User: The target is the Activator of Hsp90 ATPase homologue 1/2-like C-terminal domain-containing protein, from Bacteroidota.
Target sequence: MSRKLTAKTSIPVKASIDNVWKALTDPAIIKQYLFGTDTKAEWKKGGSITYTGEWEGKSYEDKGTVVEIIPGKLLHTTFYSPMSGLPDLPENYANVIYEITPEKEVTLLTISQDNLSDEESRQRAVSNWDRVLQSFRETVEKL
Starting binder, 74 residues: SRLTPEERERLEAELPELELYLAAARRAMDAYERGEEIDPDDRAASGFGGQASMMFVVLRFYLYQELKELLRRN

Predicted starting complex, target first:
Amino acid sequence: MSRKLTAKTSIPVKASIDNVWKALTDPAIIKQYLFGTDTKAEWKKGGSITYTGEWEGKSYEDKGTVVEIIPGKLLHTTFYSPMSGLPDLPENYANVIYEITPEKEVTLLTISQDNLSDEESRQRAVSNWDRVLQSFRETVEKL
Amino acid sequence: SRLTPEERERLEAELPELELYLAAARRAMDAYERGEEIDPDDRAASGFGGQASMMFVVLRFYLYQELKELLRRN
Repeated sequence: MSRKLTAKTSIPVKASIDNVWKALTDPAIIKQYLFGTDTKAEWKKGGSITYTGEWEGKSYEDKGTVVEIIPGKLLHTTFYSPMSGLPDLPENYANVIYEITPEKEVTLLTISQDNLSDEESRQRAVSNWDRVLQSFRETVEKL
Repeated sequence: SRLTPEERERLEAELPELELYLAAARRAMDAYERGEEIDPDDRAASGFGGQASMMFVVLRFYLYQELKELLRRN
């Protein structure tokens, strides 16, 4: 029986709920905090998501779906990279869940990713998401 | 602003890890483009086996470049 591990991390953002939500779903804003990544998505339950870009002359395409979306509150997606070496089957997707929680002076954004195979991978995912969240905050707070 | 000697040493220790990570990611991408199985050690070192995305590889590349520039400047 395989064990699924989850990476989870949060960041406070001095911005409105609406701006935090817009940044999760607007491809022009996503491109800024995701280091040039082009996002194409149908932002509705069952919609498709593609992430494309280029690094050192090599193109990549990662993909996912929208499982659940509640504007200003919740974005539940799935994620798959062909680079994983696993077949494109549902069990090889990770759940990536964005949760927005209002707090006094800030909007809290929490991200989780599951289907991580070991503790080292989980800790690396936490570190990577923390850095993405810092880029996200810098981008959103300038809107 | 200037780095303290302790800050510089800590940051310099991060460079080899980033270099190994990026080298593994490059080998994994090369194998993928050739239609070959990605070496399990390269997948592990690059994080792809943990469903890491290419955006994380790009993130780590930019961090590596910024760290090198910071150390060069200070």

Reply: Nothing here was measured in a laboratory; the structures and every effect on binding are computed predictions.

User: The first mutant combines arginine 26 to leucine and tyrosine 32 to tryptophan in helix 1, phenylalanine 48 to tyrosine in a loop, and phenylalanine 56 to threonine in helix 3. In the starting binder, Arg26 packs on the target's Trp55 and forms a salt bridge with its Glu56. Tyr32 and Phe48 lie against target Met83, and Phe56 against target Asn128, Trp129 and Val132. Which way does binding go?

Reply: It is predicted to deteriorate, so the starting binder stays the best design so far. Tyr48 gains a hydrogen bond to the backbone of target Met83, and Trp32 keeps its predecessor's contacts. But Leu26 has no salt bridge, and Thr56 hardly reaches the target. Those two losses probably outweigh the gain, though the mutations can't be separated.

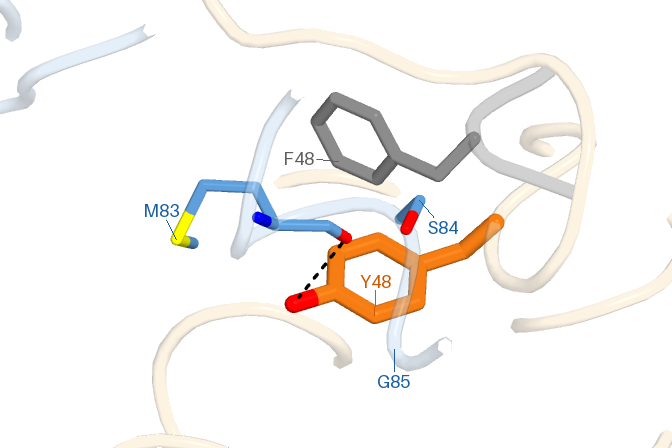
Phenylalanine 48 to tyrosine, with the old side chain in gray, the new one in orange and target Met83, Ser84 and Gly85 in blue. Each close-up shows one of several predicted models, with close polar atoms joined by dashes; the text counts only contacts that most of the models share.

User: Next, glutamate 33 to aspartate in helix 1, where Glu33 forms a salt bridge with target Lys58, and leucine 63 to methionine in helix 3, where Leu63 packs on target Arg131. True or false: the binder no longer binds the target as well as the best design so far.

Reply: False; it is predicted to bind about as well, and the best design stays unchanged. Asp33 still touches Lys58, but the salt bridge is gone, perhaps because the side chain is shorter. Met63 still packs on Arg131.

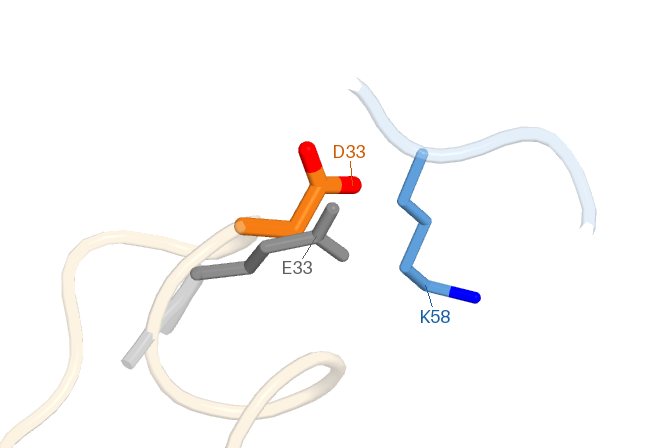
Glutamate 33 to aspartate, beside target Lys58.

User: Now arginine 26 to tyrosine and alanine 28 to lysine in helix 1, phenylalanine 48 to glycine in the loop, and leucine 63 to valine in helix 3. The old contacts of 26, 48 and 63 are as before; Ala28 only grazes target Met83. What is the effect on affinity?

Reply: No discernible effect is predicted, and the best design stays. Tyr26 still packs on target Trp55 and hydrogen-bonds to Glu56, which may make up for the missing salt bridge. Gly48 gives up Met83, while the binder's Ala52 now packs there. Lys28 adds little, and Val63 makes only slight contact with Arg131.

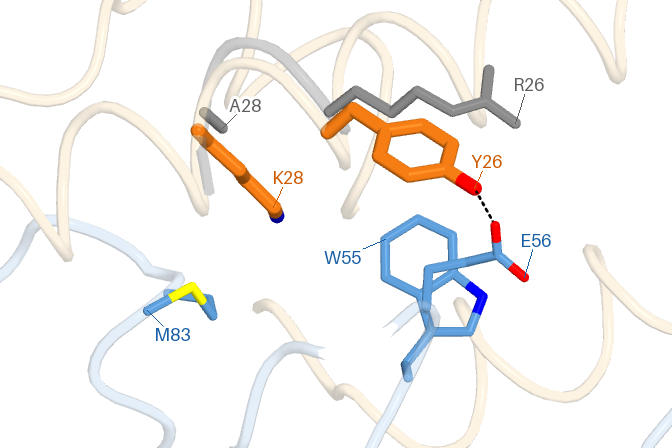
Arginine 26 to tyrosine and alanine 28 to lysine, near target Trp55, Glu56 and Met83.

User: Two helix 3 mutations follow: phenylalanine 56 to lysine and arginine 60 to proline. Phe56 packs on target Asn128, Trp129 and Val132; Arg60 hydrogen-bonds to Asn128 but sits near the like-charged Arg131. What is the impact on the bound state?

Reply: The bound state is predicted to be destabilised, and this mutant is dropped. Neither new residue keeps a steady contact with the target. A charged lysine is a poor substitute for a nonpolar ring, and proline tends to disrupt a helix; either could contribute.

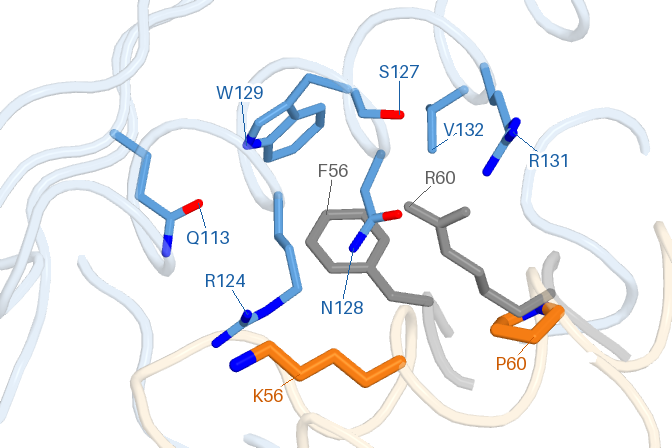
Phenylalanine 56 to lysine and arginine 60 to proline, with target Asn128, Trp129, Arg131 and Val132 among the residues drawn.

User: The next mutant has serine 46 to glutamine in helix 2, glutamine 51 to valine in the loop, and phenylalanine 56 to leucine and phenylalanine 61 to tyrosine in helix 3. Ser46 has no steady contact. Gln51 hydrogen-bonds to the backbone of target Asn92, and its own backbone bonds to Gln113. Phe61 packs on Trp55. Does this tighten or loosen the grip?

Reply: Neither, by the prediction; the best design stays. The binder shifts on the target, so contacts are hard to compare one by one. Val51 packs on target Phe79, Gln113 and Trp129, Leu56 on Phe35, Asn128 and Arg131, and Tyr61 still on Trp55. New nonpolar contacts may offset the lost hydrogen bonds.

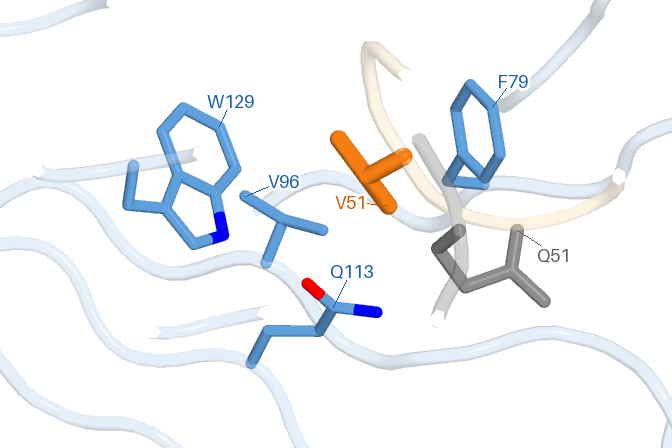
Glutamine 51 to valine, with the old binder laid onto the new pose, near target Phe79, Val96, Gln113 and Trp129.

User: Leucine 22 to phenylalanine in helix 1, glycine 50 to serine and glutamine 51 to glycine in the loop, and leucine 59 to alanine in helix 3. Leu22 packs on target Trp55, Gly50 makes only light contact, and Leu59 packs on Phe35 and Arg131. Which direction does binding take?

Reply: No directional change is predicted, so the best design stays. Phe22 still packs on Trp55, Gly51 keeps the backbone bond to Gln113, and Ala59 keeps Phe35 but loses Arg131. The larger ring at 22 may compensate for what is trimmed elsewhere.

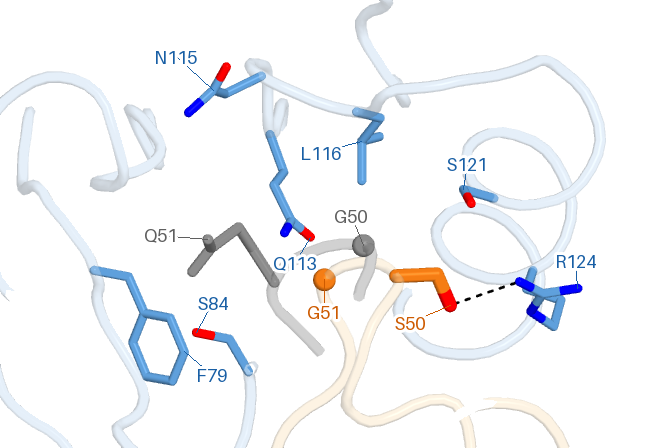
Glutamine 51 to glycine and glycine 50 to serine, with target Phe79, Gln113, Leu116 and Ser121 among the residues drawn.

User: Another mutant repeats glutamine 51 to glycine and leucine 59 to alanine, adding arginine 43 to alanine in helix 2 and phenylalanine 48 to leucine in the loop. Arg43 packs on target Ser84 and hydrogen-bonds to its backbone; Phe48 packs on Met83. True or false: it no longer binds as well as the best design so far.

Reply: False; it is predicted to bind better, and it becomes the best design so far. Leu48 still packs on Met83, while Ala43 just grazes Ser84. The contacts show losses and no gains, so they don't explain the improvement.

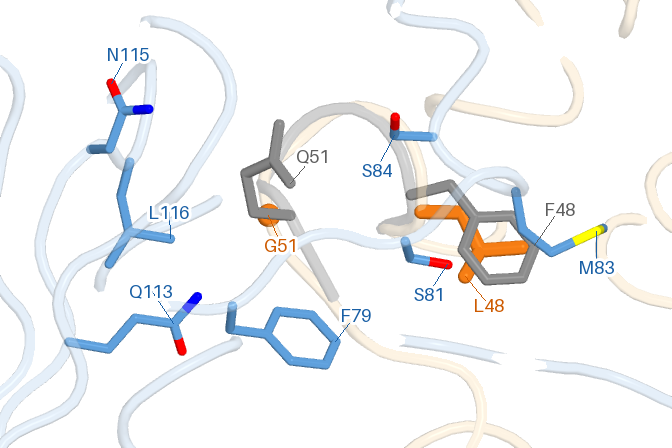
Glutamine 51 to glycine and phenylalanine 48 to leucine, with target Phe79, Met83, Ser84 and Gln113 among the residues drawn.

User: On that design, methionine 55 to proline and leucine 63 to histidine, both in helix 3. Met55 packs on target Leu34 and Tyr51; Leu63 now only skims Arg131. What happens to affinity?

Reply: No discernible effect is predicted, and the best design stays. Pro55 packs on Leu34, Thr37 and Tyr60, and His63 packs on and hydrogen-bonds to Arg131. Any benefit of those contacts may be cancelled by the strain of a proline in the helix.

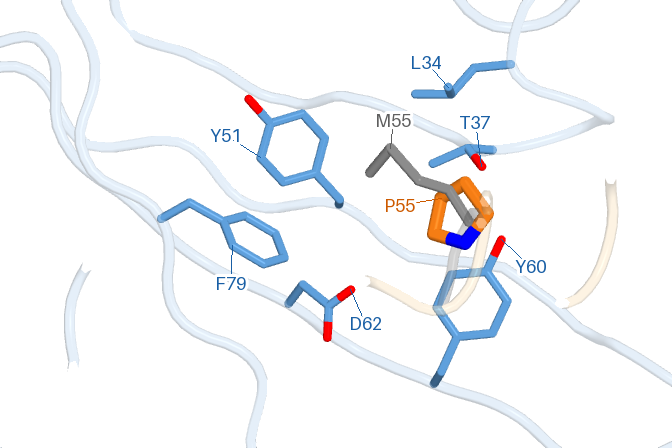
Methionine 55 to proline, with target Leu34, Thr37, Tyr51 and Tyr60 among the residues drawn.

User: Alanine 43 to valine and serine 46 to lysine in helix 2, leucine 48 to lysine in the loop, and methionine 54 to lysine in helix 3. Ala43 and Ser46 are marginal. Leu48 packs on target Met83; Met54 packs on Met83 and Tyr60, with its backbone bonded to Asp62. How does the bound state fare?

Reply: It is predicted to be destabilised, so this mutant is set aside. Lys54 keeps Tyr60 and the backbone bond, but neither it nor Lys48 packs on Met83. Charged side chains probably suit that nonpolar methionine poorly.

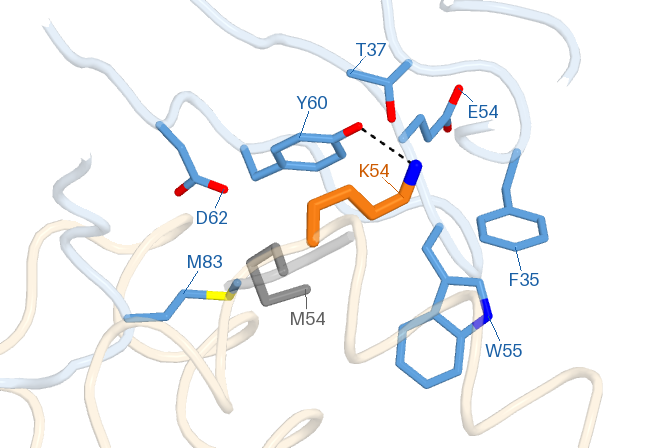
Methionine 54 to lysine, with target Trp55, Tyr60, Asp62 and Met83 among the residues drawn.

User: Alanine 52 to glycine in the loop, with leucine 63 to histidine again. Ala52 lies at the margin, near target Phe79 and Ser81. Tighter or looser?

Reply: Tighter, by the prediction, and this is now the best design so far. His63 packs on Arg131, and the binder's Met54 and Met55 gain contacts with Trp55, Thr37 and Phe79, although Met54 loses its backbone bond to Asp62. Glycine's flexibility may let the loop settle differently, but the two mutations aren't separated.

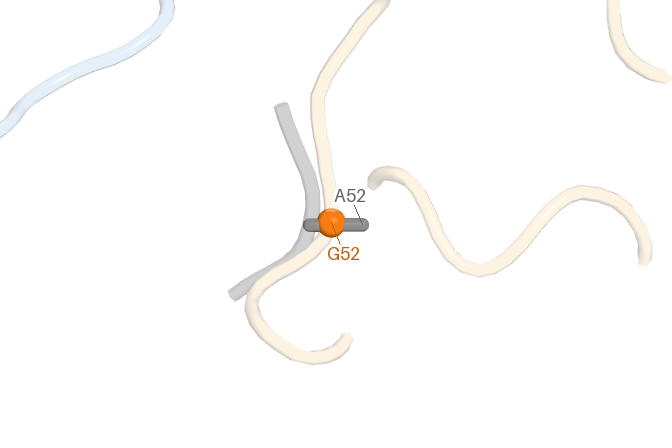
Alanine 52 to glycine, with no target residue close enough to be drawn.

User: Glutamate 33 to asparagine in helix 1, glycine 49 to alanine in the loop, and valine 58 to leucine and arginine 60 to asparagine in helix 3. Glu33 packs on target Lys58, Gly49 grazes Ser84, and Val58 packs on Phe35 and Trp55. Arg60 hydrogen-bonds to Ser127 and Asn128, still near Arg131. Which way does binding move?

Reply: It is predicted to improve, and all four mutations are carried forward. Asn33 packs on Lys58 and Ser59 and hydrogen-bonds to the backbone of Ser59. Leu58 adds Tyr60 to its contacts, and Asn60 keeps Asn128. More nonpolar contact and one less repulsive charge near Arg131 may both help.

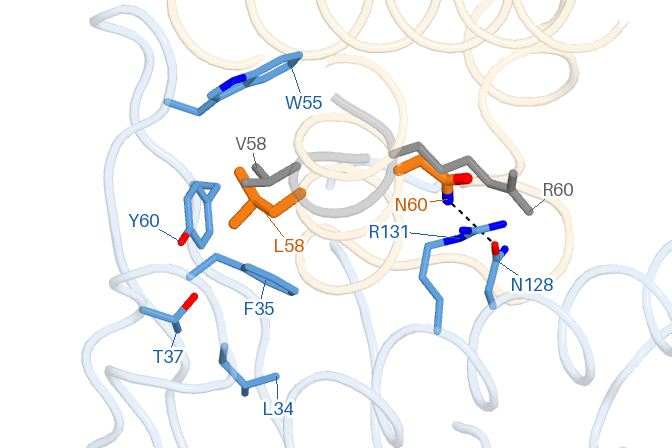
Valine 58 to leucine and arginine 60 to asparagine, with target Phe35, Trp55, Tyr60, Asn128 and Arg131 among the residues drawn.

User: Phenylalanine 56 to tyrosine and alanine 59 to glutamine, in helix 3. Phe56 has its usual contacts with target Asn128, Trp129 and Val132; Ala59 packs on Phe35 and Arg131. True or false: it no longer binds as well.

Reply: True; it is predicted to bind far less well, and the best design stays. Yet Tyr56 hydrogen-bonds to Gln113 and Trp129, and Gln59 to Asn128 and Arg131. The contact list doesn't explain the drop; burying extra polar groups may cost more than these bonds return.

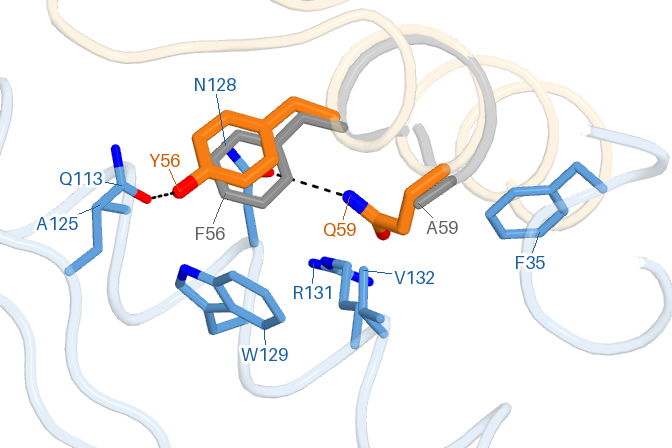
Phenylalanine 56 to tyrosine and alanine 59 to glutamine, with target Gln113, Asn128, Trp129 and Arg131 among the residues drawn.

User: Asparagine 33 to alanine, alanine 43 to aspartate, valine 57 to alanine and asparagine 60 to glutamine. Asn33 holds target Lys58 and Ser59, Ala43 is marginal, Val57 in helix 3 packs on Trp55, and Asn60 bonds to Asn128. How does affinity respond?

Reply: A large decrease is predicted, and the mutant is rejected. Ala33 loses the hydrogen bond to Ser59, Asp43 has no steady contact, and Ala57 scarcely touches Trp55. Gln60 bonds to both Ser127 and Asn128. Lost nonpolar contact at Trp55 is a likely factor, but not an isolated one.

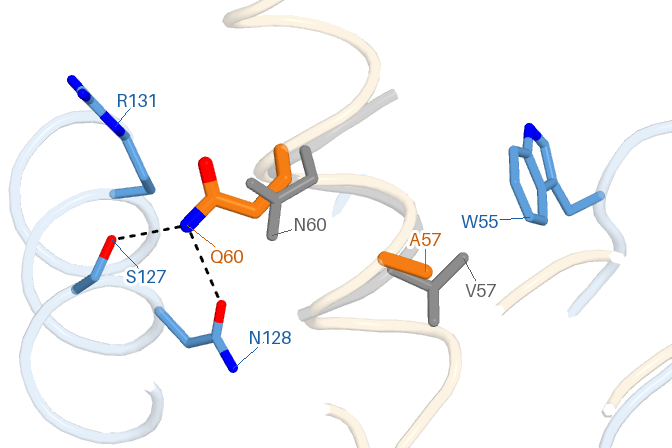
Asparagine 60 to glutamine and valine 57 to alanine, near target Trp55, Ser127, Asn128 and Arg131.

User: Leucine 22 to glutamate and methionine 29 to leucine in helix 1, alanine 44 to glutamate in helix 2, and glycine 51 to serine in the loop. Leu22 packs on target Trp55; Met29 on Trp55, Lys58, Tyr60 and Met83. Ala44 is peripheral, and Gly51's backbone bonds to Gln113. What becomes of the bound state?

Reply: It is predicted to be destabilised, and the best design stays. Leu29 keeps all four of Met29's contacts, and Ser51 keeps the backbone bond and adds Leu116. Glu44 remains peripheral. Glu22 still lies against Trp55, where a charge is probably less welcome than a nonpolar side chain.

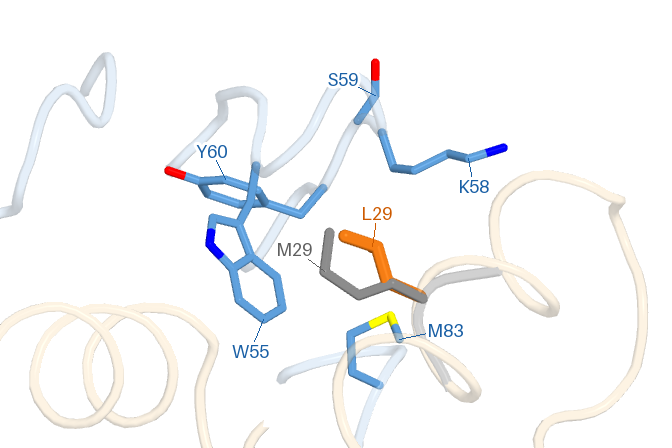
Methionine 29 to leucine, near target Trp55, Lys58, Ser59, Tyr60 and Met83.

User: Leucine 22 to valine, alanine 49 to glycine, phenylalanine 56 to glycine and alanine 59 to lysine. The old contacts are those already described, with Ala49 just grazing target Ser84 and Leu86. Tighten or loosen?

Reply: Loosen, and by a large margin in the prediction; nothing is carried forward. Val22 and Gly56 barely meet the target, Gly49 stays marginal, and Lys59 still packs on Phe35 and Arg131. Losing the whole ring at 56 is a plausible major cause, and a positive charge beside Arg131 may add to it.

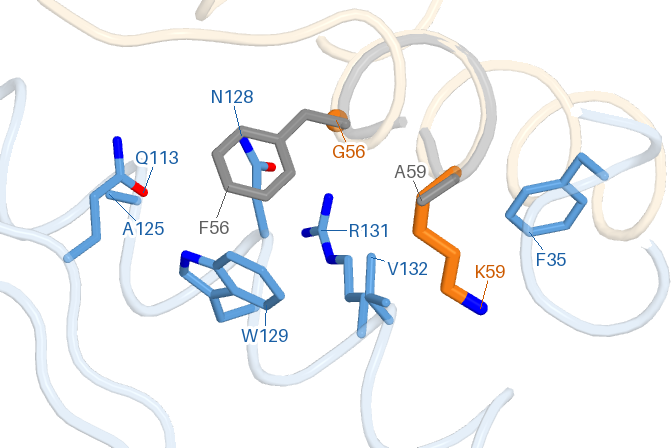
Alanine 59 to lysine and phenylalanine 56 to glycine, with target Phe35, Asn128, Trp129 and Arg131 among the residues drawn.

User: Proline 16 to alanine in helix 1, away from the target, and methionine 55 to alanine in helix 3, where Met55 packs on target Leu34 and Trp129. Which direction?

Reply: No directional change is predicted, so the best design stays. Ala55 only brushes Leu34 and Phe35, which suggests that the methionine's contacts there contribute little overall.

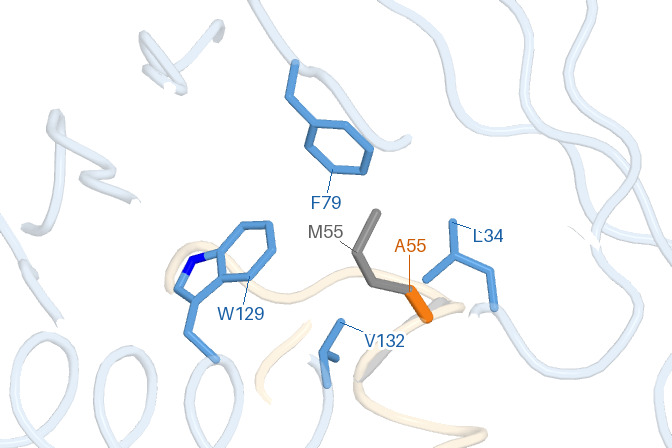
Methionine 55 to alanine, near target Leu34, Phe79, Trp129 and Val132.

User: Alanine 49 to threonine, glycine 50 to threonine, methionine 54 to arginine and methionine 55 to tryptophan. Met54 packs on target Tyr60, Asp62 and Met83, with its backbone bonded to Asp62; the two loop residues make slight contact. True or false: it no longer binds as well.

Reply: True; it is predicted to bind far less well, and the best design stays. Arg54 keeps Tyr60, Met83 and the backbone bond, Trp55 packs on target Leu34, Tyr51 and Phe79, and Thr50 on Ser121. Contacts alone don't account for the fall; bulk and charge may fit poorly here.

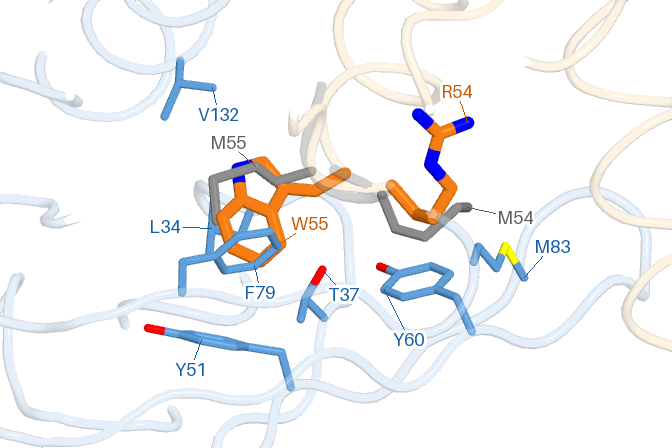
Methionine 55 to tryptophan and methionine 54 to arginine, with target Leu34, Tyr51, Tyr60, Phe79 and Met83 among the residues drawn.

User: So which design is the overall best?

Reply: It is the one that took in asparagine 33, alanine 49, leucine 58 and asparagine 60, on top of the earlier gains. It is predicted to bind far better than the starting binder.
Final sequence: SRLTPEERERLEAELPELELYLAAARRAMDAYNRGEEIDPDDAAASGLAGGGSMMFVLANFYHYQELKELLRRN

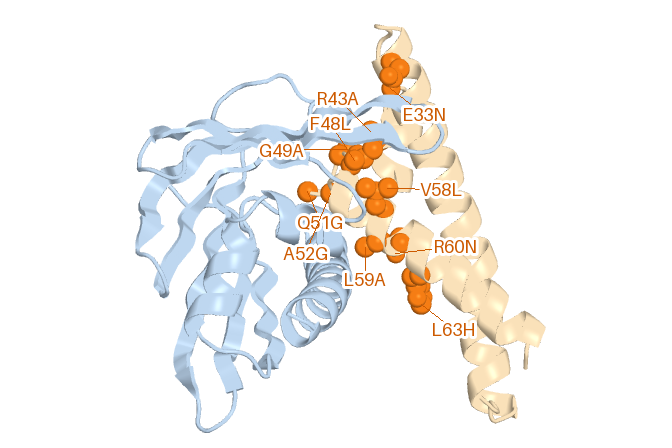
The whole final complex, target in pale blue and binder in pale orange, with side chains that differ from the start as orange spheres.

User: What does this target want from a binder?

Reply: The predictions favor a nonpolar surface against target Trp55, built from Leu22, Val57, Leu58 and Phe61. Phenylalanine also serves at 22, whereas glutamate and valine there appear only in weaker mutants. Position 56 favors phenylalanine against Trp129 and Val132: leucine holds level in a shifted pose, while threonine, lysine, tyrosine and glycine all come with losses. Met54 suits Tyr60 and Met83, and lysine or arginine there is best avoided.

Around that core, position 26 favors a partner for Glu56, either arginine or tyrosine. Asn33 looks good beside Lys58 and Ser59, and Asn60 beside Asn128. Position 59 favors a small alanine over glutamine or lysine. Position 55 tolerates alanine or proline, but tryptophan is a risk. At 48, leucine is a sound choice; glycine is tolerated, and lysine is best avoided. Most of these mutations were made in groups, so the lessons for single positions remain tentative.